Q: The target is a DUF721 domain-containing protein from a Flavobacteriales bacterium: MKRDKNDMTLGEAIEYYLRSTKMYSRYQEQEVISNWNSVMGEAIARHTKDIQVRNSVLYVKLDSAVLRKELEMGREKVVRNLNSSVGFQVINTIKFI

The starting design is an 80-residue minibinder: MSEIEEFFREYFEAIKAQDVKVTKEEALEALAGGGKEAFEELLEKREESGKKPLFSKEEIKETFAEAAKKLEEDIKKENS

Co-folded model of the target and the binder:
Amino acid sequence: MKRDKNDMTLGEAIEYYLRSTKMYSRYQEQEVISNWNSVMGEAIARHTKDIQVRNSVLYVKLDSAVLRKELEMGREKVVRNLNSSVGFQVINTIKFI
Amino acid sequence: MSEIEEFFREYFEAIKAQDVKVTKEEALEALAGGGKEAFEELLEKREESGKKPLFSKEEIKETFAEAAKKLEEDIKKENS
């Protein structure tokens, strides 16, 4: 069934546009960042030097090339685990640097 | 789930209780008026129950202005 672009209810429209604001997005992103240590564990956390979200991409700086290579092999699982820890799809991918 | 996410879920459930179809222009008016007022009202009820404020007045004003701007941009895209 095809719908017009303007066929939204008032509540749907308000929700859609509020969820795109910086206030809402920043809370979701901060929650992903704060969950990194618990999701990945202490050993990986110790090697993590910086972590940021930009344009739905999580940037993680690691001080171990071996660890970076290992985590890149499991990138998709890490993304799923982090988004699951927040209960929402916040990040689309991770870049290890 | 954070207190802020619980608040947003409660707010969205409240505003979605009515099944009223609107144009984007009508939704834009609501972002400046009744939708913002309902948001502030829910926050006031929460604070009256003894909980700490989640947002400043400035944050609320800026957020609803941002949402309105994004909606205006979508209206312009559809009309260009």

Where do they meet?

A: The site is mostly helical. Binder helix 1 lies against target Ile14, Leu18, Met23 and Tyr27, and helix 3 covers target Tyr17 and Thr21. In a binder loop, Val20 and Val22 form backbone hydrogen bonds with target Leu10 and Met8. All structures and binding effects here are computed, not measured.

Q: In the first round, do K21G and L71S loosen the binder's hold?

A: Yes, the predicted hold is much weaker. Binder Lys21 loses the charge that pairs with target Asp7, and Leu71 the bulk that meets target Tyr17. No reliable pose emerges, and either loss could be responsible. The start remains the working design, which each round builds on until something beats it.

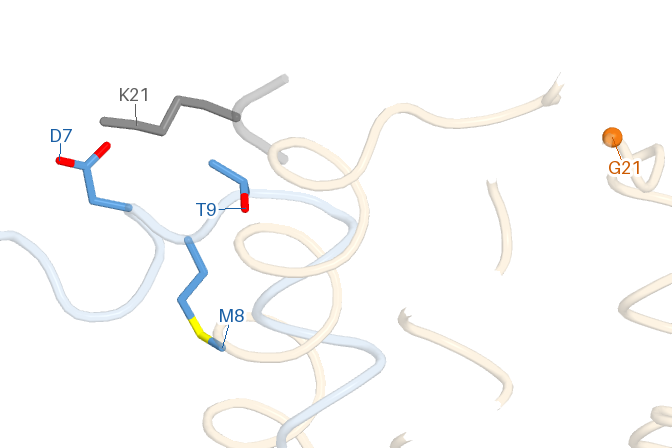
K21G overlaid on the earlier pose near target Asp7, Met8 and Thr9, with the old side chain gray, the new one orange and target residues blue. Dashes in these pictures mark polar contacts in a single prediction; a bond that most other predictions lack is treated as absent in the text.

Q: Would L31G and T63P help or hurt?

A: Hurt badly, in the prediction, leaving the pose uncertain. Binder Leu31 normally touches target Ile14, and Thr63 meets target Thr21 and Met23. Both sit in helices, which glycine and proline may destabilize.

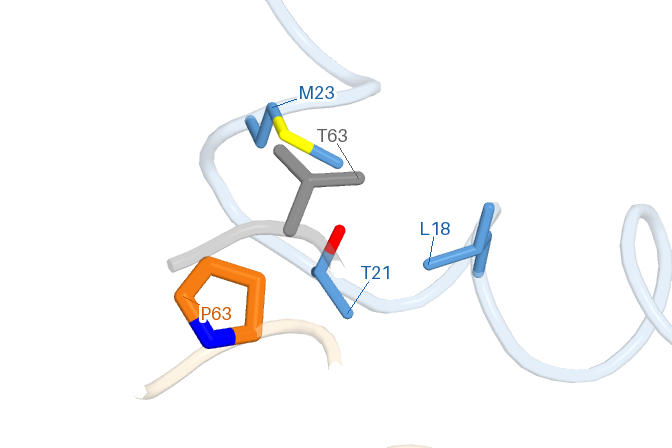
T63P beside target Leu18, Thr21 and Met23.

Q: I only want swaps that improve binding. Do I4E and E5L qualify?

A: They qualify; predicted binding rises. Binder Glu5 sits near the like-charged target Glu31, whereas leucine nestles against target Tyr24, Tyr27, Gln28 and Glu31. Binder position 4 keeps touching target Tyr27. Trading repulsion for packing is a plausible reason, though neither swap is tested alone. Both enter the working design.

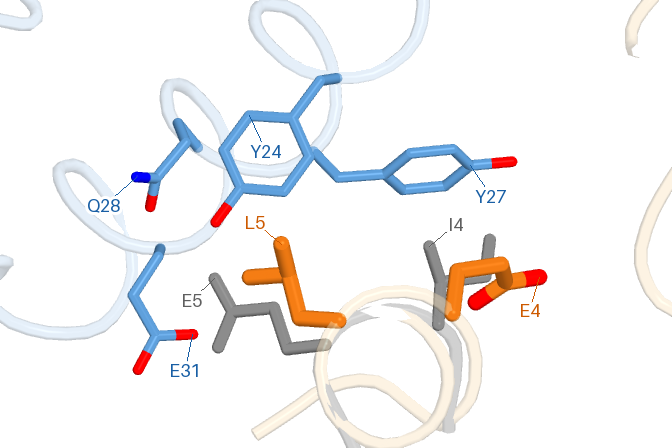
E5L and I4E near target Tyr24, Tyr27, Gln28 and Glu31, with the old binder overlaid on the new pose.

Q: Do E4W, F64W and E66N hurt binding?

A: Yes, computed binding falls. Binder position 4 shifts from target Tyr27 to Arg26, and Trp64 reaches target Ile14 as well as Leu18. Binder Asn66 loses glutamate's contact with target Thr21 and its hydrogen bond to the Lys22 backbone, perhaps outweighing the added packing.

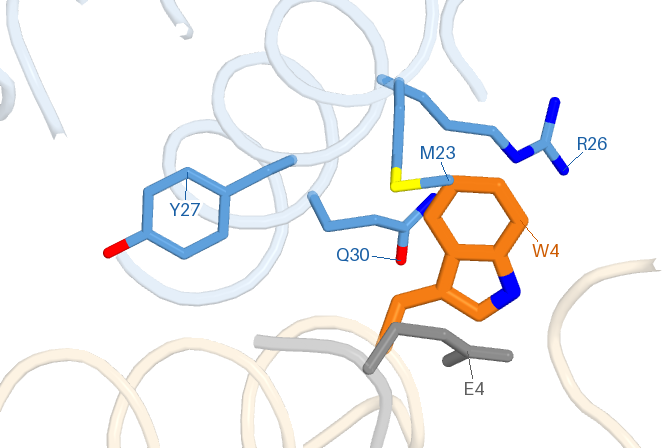
E4W beside target Met23, Arg26, Tyr27 and Gln30.

Q: Do V20I, E66Y and K70Q make a weaker binder?

A: Yes, it is predicted to be weaker. Binder Ile20 preserves the backbone bond to target Leu10. On helix 3, however, Tyr66 gives up the bond to target Lys22 and Gln70 leaves target Ser20, which may account for the decline.

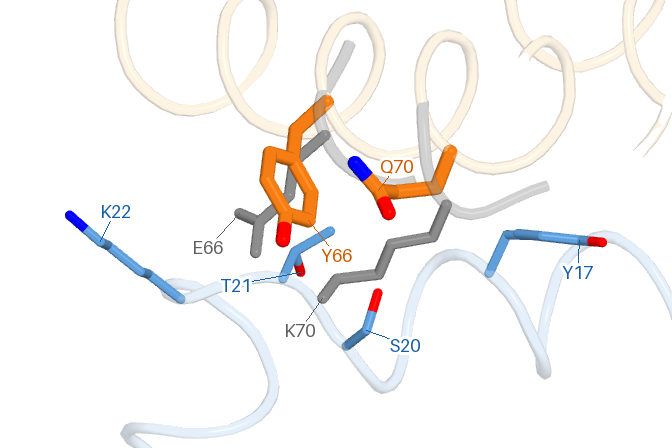
E66Y and K70Q beside target Tyr17, Ser20, Thr21 and Lys22.

Q: True or false: E4D, V22M and E66N change binding very little.

A: False; modelled binding deteriorates sharply, with no dependable pose. The swaps shorten binder side chains facing target Tyr27 and Thr21, and replace the loop valine resting on target Leu10. This round cannot separate their effects.

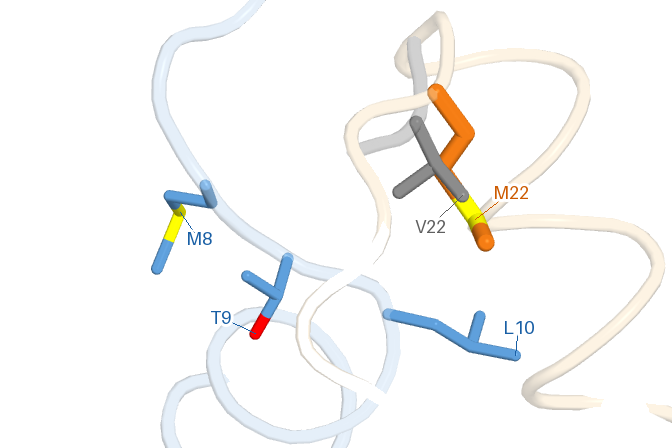
V22M overlaid on the earlier pose near target Met8, Thr9 and Leu10.

Q: Do L5P and L71Y reduce the hold?

A: Yes, the expected hold is reduced. Binder Pro5 lacks leucine's contacts with target Tyr24 and Gln28, and may distort helix 1. Binder Tyr71 still meets target Tyr17, but the loop's backbone bond to target Met8 disappears.

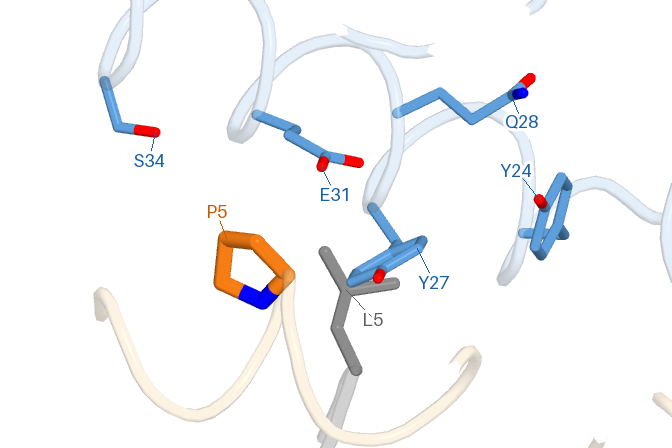
L5P beside target Tyr24, Tyr27, Gln28 and Glu31.

Q: Would just E4D and V22M help or hurt?

A: Hurt greatly, by prediction, so the earlier collapse doesn't require E66N. Again the pose is unresolved. Branched valine may suit the binder loop's backbone pairing better than methionine, but the shorter Asp4 could also be responsible.

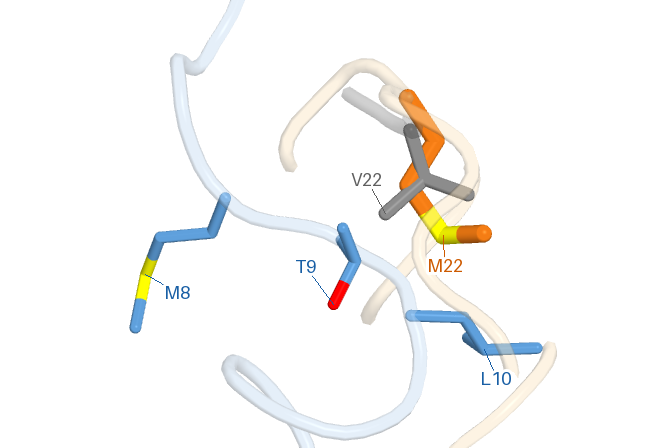
V22M superimposed on the earlier pose beside target Met8, Thr9 and Leu10.

Q: Do K24I, D74V and S80Q qualify as an improvement?

A: They don't; computed binding plunges, without a trustworthy pose. Binder Asp74 hydrogen-bonds to target Tyr17, which valine's side chain cannot do. That makes it the likeliest cause, since binder Lys24 only grazes that tyrosine and Ser80 has no lasting contact.

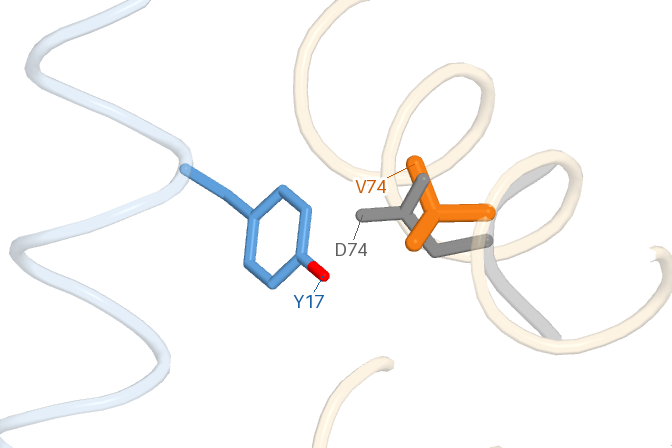
D74V overlaid on the earlier pose near target Tyr17.

Q: Do F12Y, F55Y and E66D hurt?

A: Yes, they hurt predicted binding. Binder Tyr12 loses phenylalanine's contacts with target Leu18 and Arg19, perhaps because its hydroxyl fits poorly. Binder Tyr55 stays against target Met23 and Tyr27, while the shorter Asp66 scarcely reaches target Thr21.

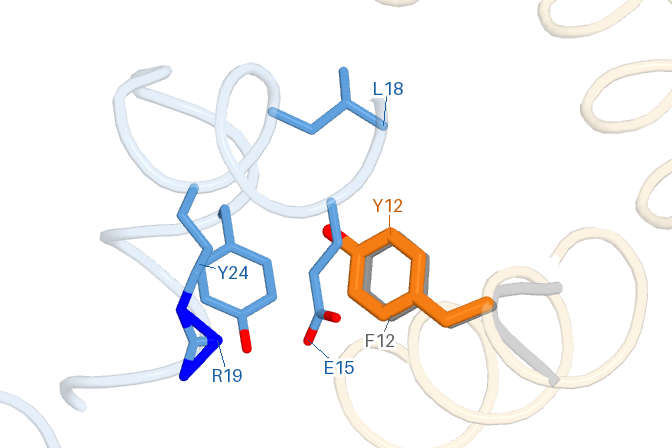
F12Y beside target Glu15, Leu18, Arg19 and Tyr24.

Q: Is the binder weaker with F64A and L71F?

A: Yes, far weaker in the model, with no settled pose. Alanine removes the binder ring covering target Leu18, while phenylalanine adds bulk beside target Tyr17. A cavity, crowding or both could result.

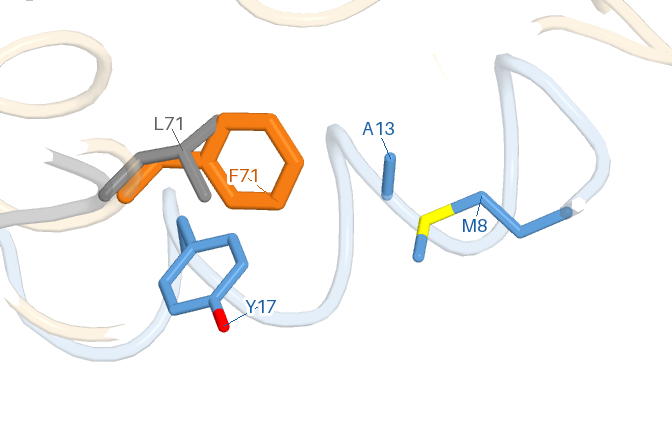
L71F beside target Met8, Ala13 and Tyr17.

Q: True or false: S2Y and K21F make little difference.

A: False; predicted binding deteriorates. Binder Phe21 spreads from target Thr9 onto Asn6 and Met8, while position 2 goes from marginal contact to nothing steady. Elsewhere, salt bridges appear and some packing on target Ile14 and Tyr27 goes. These mixed changes don't clearly explain the result.

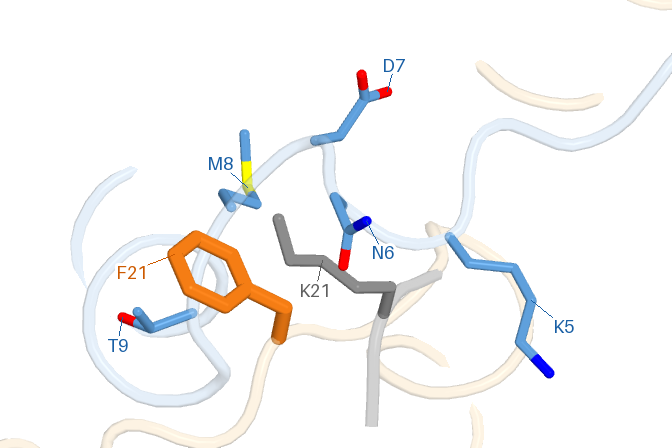
K21F beside the target loop from Lys5 to Thr9.

Q: Do K24L, E66L and K70H loosen the hold?

A: No, the modelled hold becomes firmer. Binder Leu24 rests against target Tyr17, which lysine only brushes. Binder His70 stays on that ring and adds a hydrogen bond to target Ser20, while Leu66 covers target Thr21 without the bond to Lys22. Farther away, binder Glu4 leaves target Tyr27 for a salt bridge with Arg26, and both Glu4 and the Leu5 backbone bond to target Gln30. Any of these gains may contribute, and all three swaps join the working design.

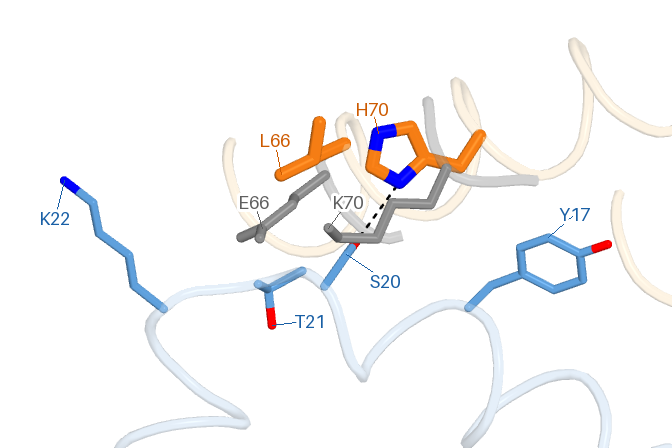
K70H and E66L beside target Tyr17, Ser20, Thr21 and Lys22.

Q: Would K21H and T63A help or hurt?

A: They are predicted to hurt severely. Binder His21 keeps target Thr9 but loses Met8, while Ala63 still meets target Thr21 and Met23. Helix 1's new bonds to target Arg26 and Gln30 vanish, suggesting a shift beyond the swapped sites.

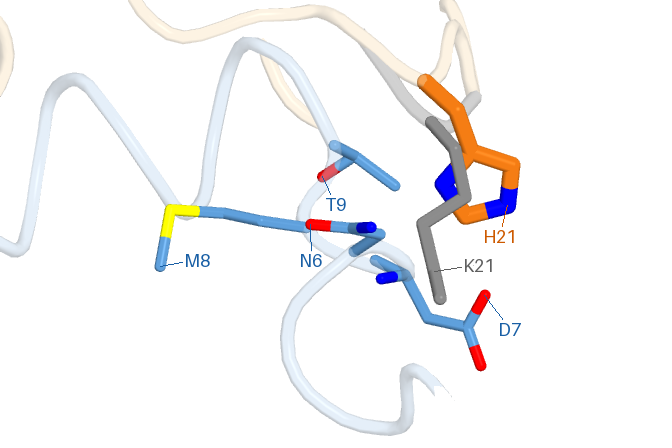
K21H beside target Asn6, Asp7, Met8 and Thr9.

Q: Do R9N, F55I and H70I make the cut?

A: They don't; expected binding drops steeply. Binder Asn9 loses arginine's salt bridge to target Glu31 and hydrogen bond to Ser34. Binder Ile55 comes off target Met23, and Ile70 cannot hydrogen-bond to target Ser20. The losses probably add up.

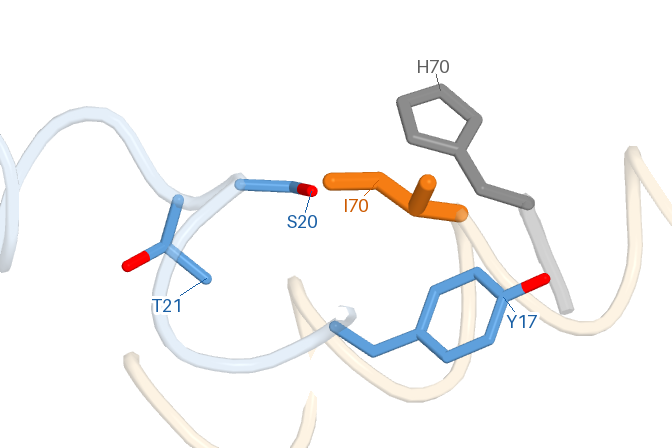
H70I beside target Tyr17, Ser20 and Thr21.

Q: Do F39L, A67S and L71M harm binding?

A: Yes, heavily, according to the prediction. Binder position 39 loses target Met23, and Ser67 trades contact with target Leu18 for a bond to the Tyr17 backbone. Binder Met71 additionally reaches target Ile14, but that apparently cannot offset the lost hydrophobic cover.

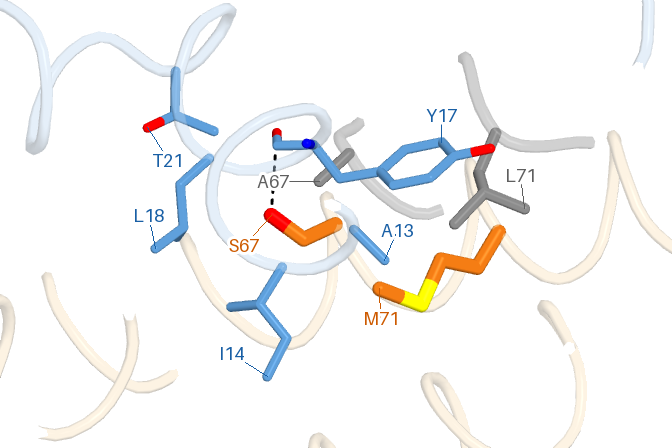
A67S and L71M beside target Ile14, Tyr17 and Leu18.

Q: Do K21A and E78Y weaken the binder?

A: Yes, it is computed to be much weaker. Binder Ala21 hardly reaches target Met8 and Thr9, where lysine's long chain lies. Binder position 78, previously marginal, picks up target Arg3, but helix 1 again loses bonds to target Arg26 and Gln30.

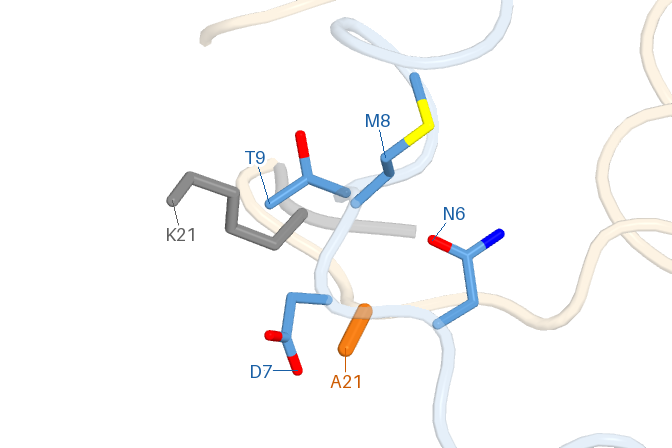
K21A beside target Asn6, Asp7, Met8 and Thr9.

Q: True or false: K16W, A67F and S80K leave binding about the same.

A: False; predicted binding is far poorer, and no convincing pose forms. Binder Ala67 tucks against target Tyr17 and Leu18, where phenylalanine may not fit. Binder Lys16 only skims target Glu15 and Ser80 has no stable partner, though their swaps cannot be cleared.

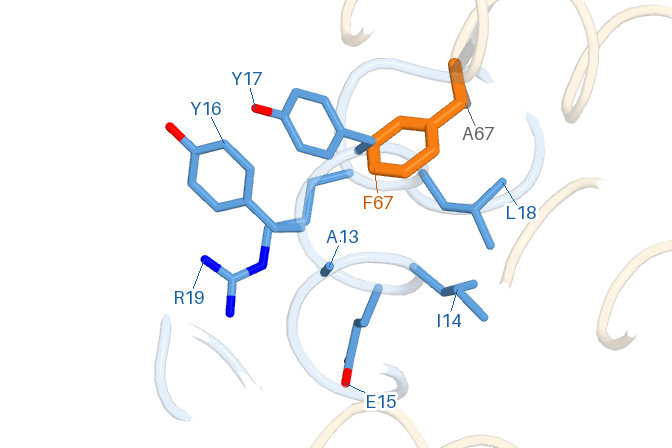
A67F overlaid on the earlier pose along target Ala13 to Arg19.

Q: Do F8M and K16R reduce the hold?

A: No, the predicted hold tightens. Binder Met8 keeps phenylalanine's contacts with target Met23 and Tyr27. Binder Arg16 turns a glancing contact with target Glu15 into a salt bridge, and hydrogen-bonds to target Tyr27. Arginine's reach and broad charged tip may explain the gain, although the swaps come together. Both are kept.

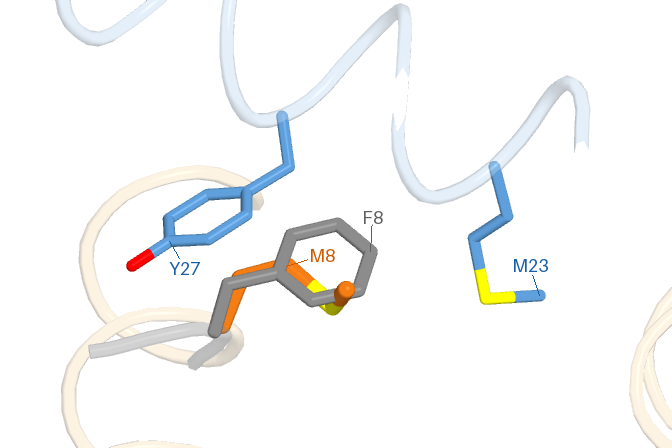
F8M beside target Met23 and Tyr27.

Q: Which design comes out best overall?

A: The one carrying I4E, E5L, F8M, K16R, K24L, E66L and K70H. Its interface is confidently modelled, and it is predicted to bind far better than the start: MSEELEFMREYFEAIRAQDVKVTLEEALEALAGGGKEAFEELLEKREESGKKPLFSKEEIKETFALAAKHLEEDIKKENS

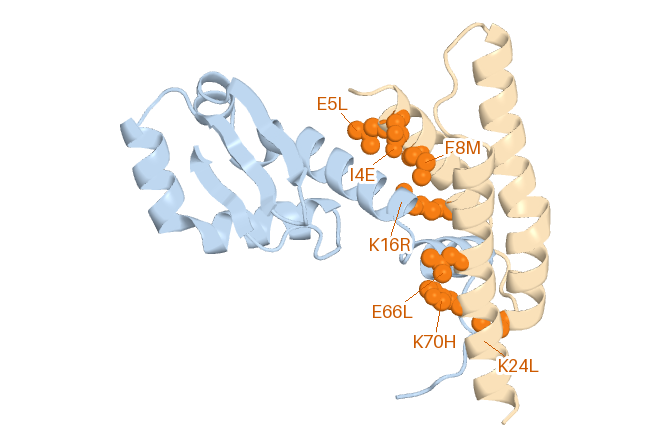
The final complex, with the target pale blue, the binder pale orange and side chains that differ from the start as orange spheres.

Q: What does this target want from a binder?

A: The predictions favor a hydrophobic center edged with matching charges, though grouped swaps make each preference an inference. On helix 1, they favor binder Leu5, Met8 and Phe12 across target Leu18, Met23 and Tyr27. Around these, binder Glu4, Arg9 and Arg16 pair with target Arg26, Glu31 and Glu15, respectively. Binder Phe39 and Phe55 add aromatic cover for target Met23.

Target Tyr17 is best surrounded by binder Leu24 and Leu71, a small Ala67, a hydrogen-bonding Asp74, and His70, which also bonds to target Ser20. Nearby, binder Thr63 and Leu66 cover target Thr21, and Phe64 covers target Leu18. In the binder loop, the predictions favor keeping Val20, Lys21 and Val22 along the target backbone.

They argue against an acid at binder position 5, proline or glycine in the helices, bulk at 67, smaller replacements for Phe39, Phe55 or Phe64, and replacing Lys21. Extra aromatic bulk is no shortcut, since every variant that introduces tryptophan, tyrosine or phenylalanine is predicted to bind less well.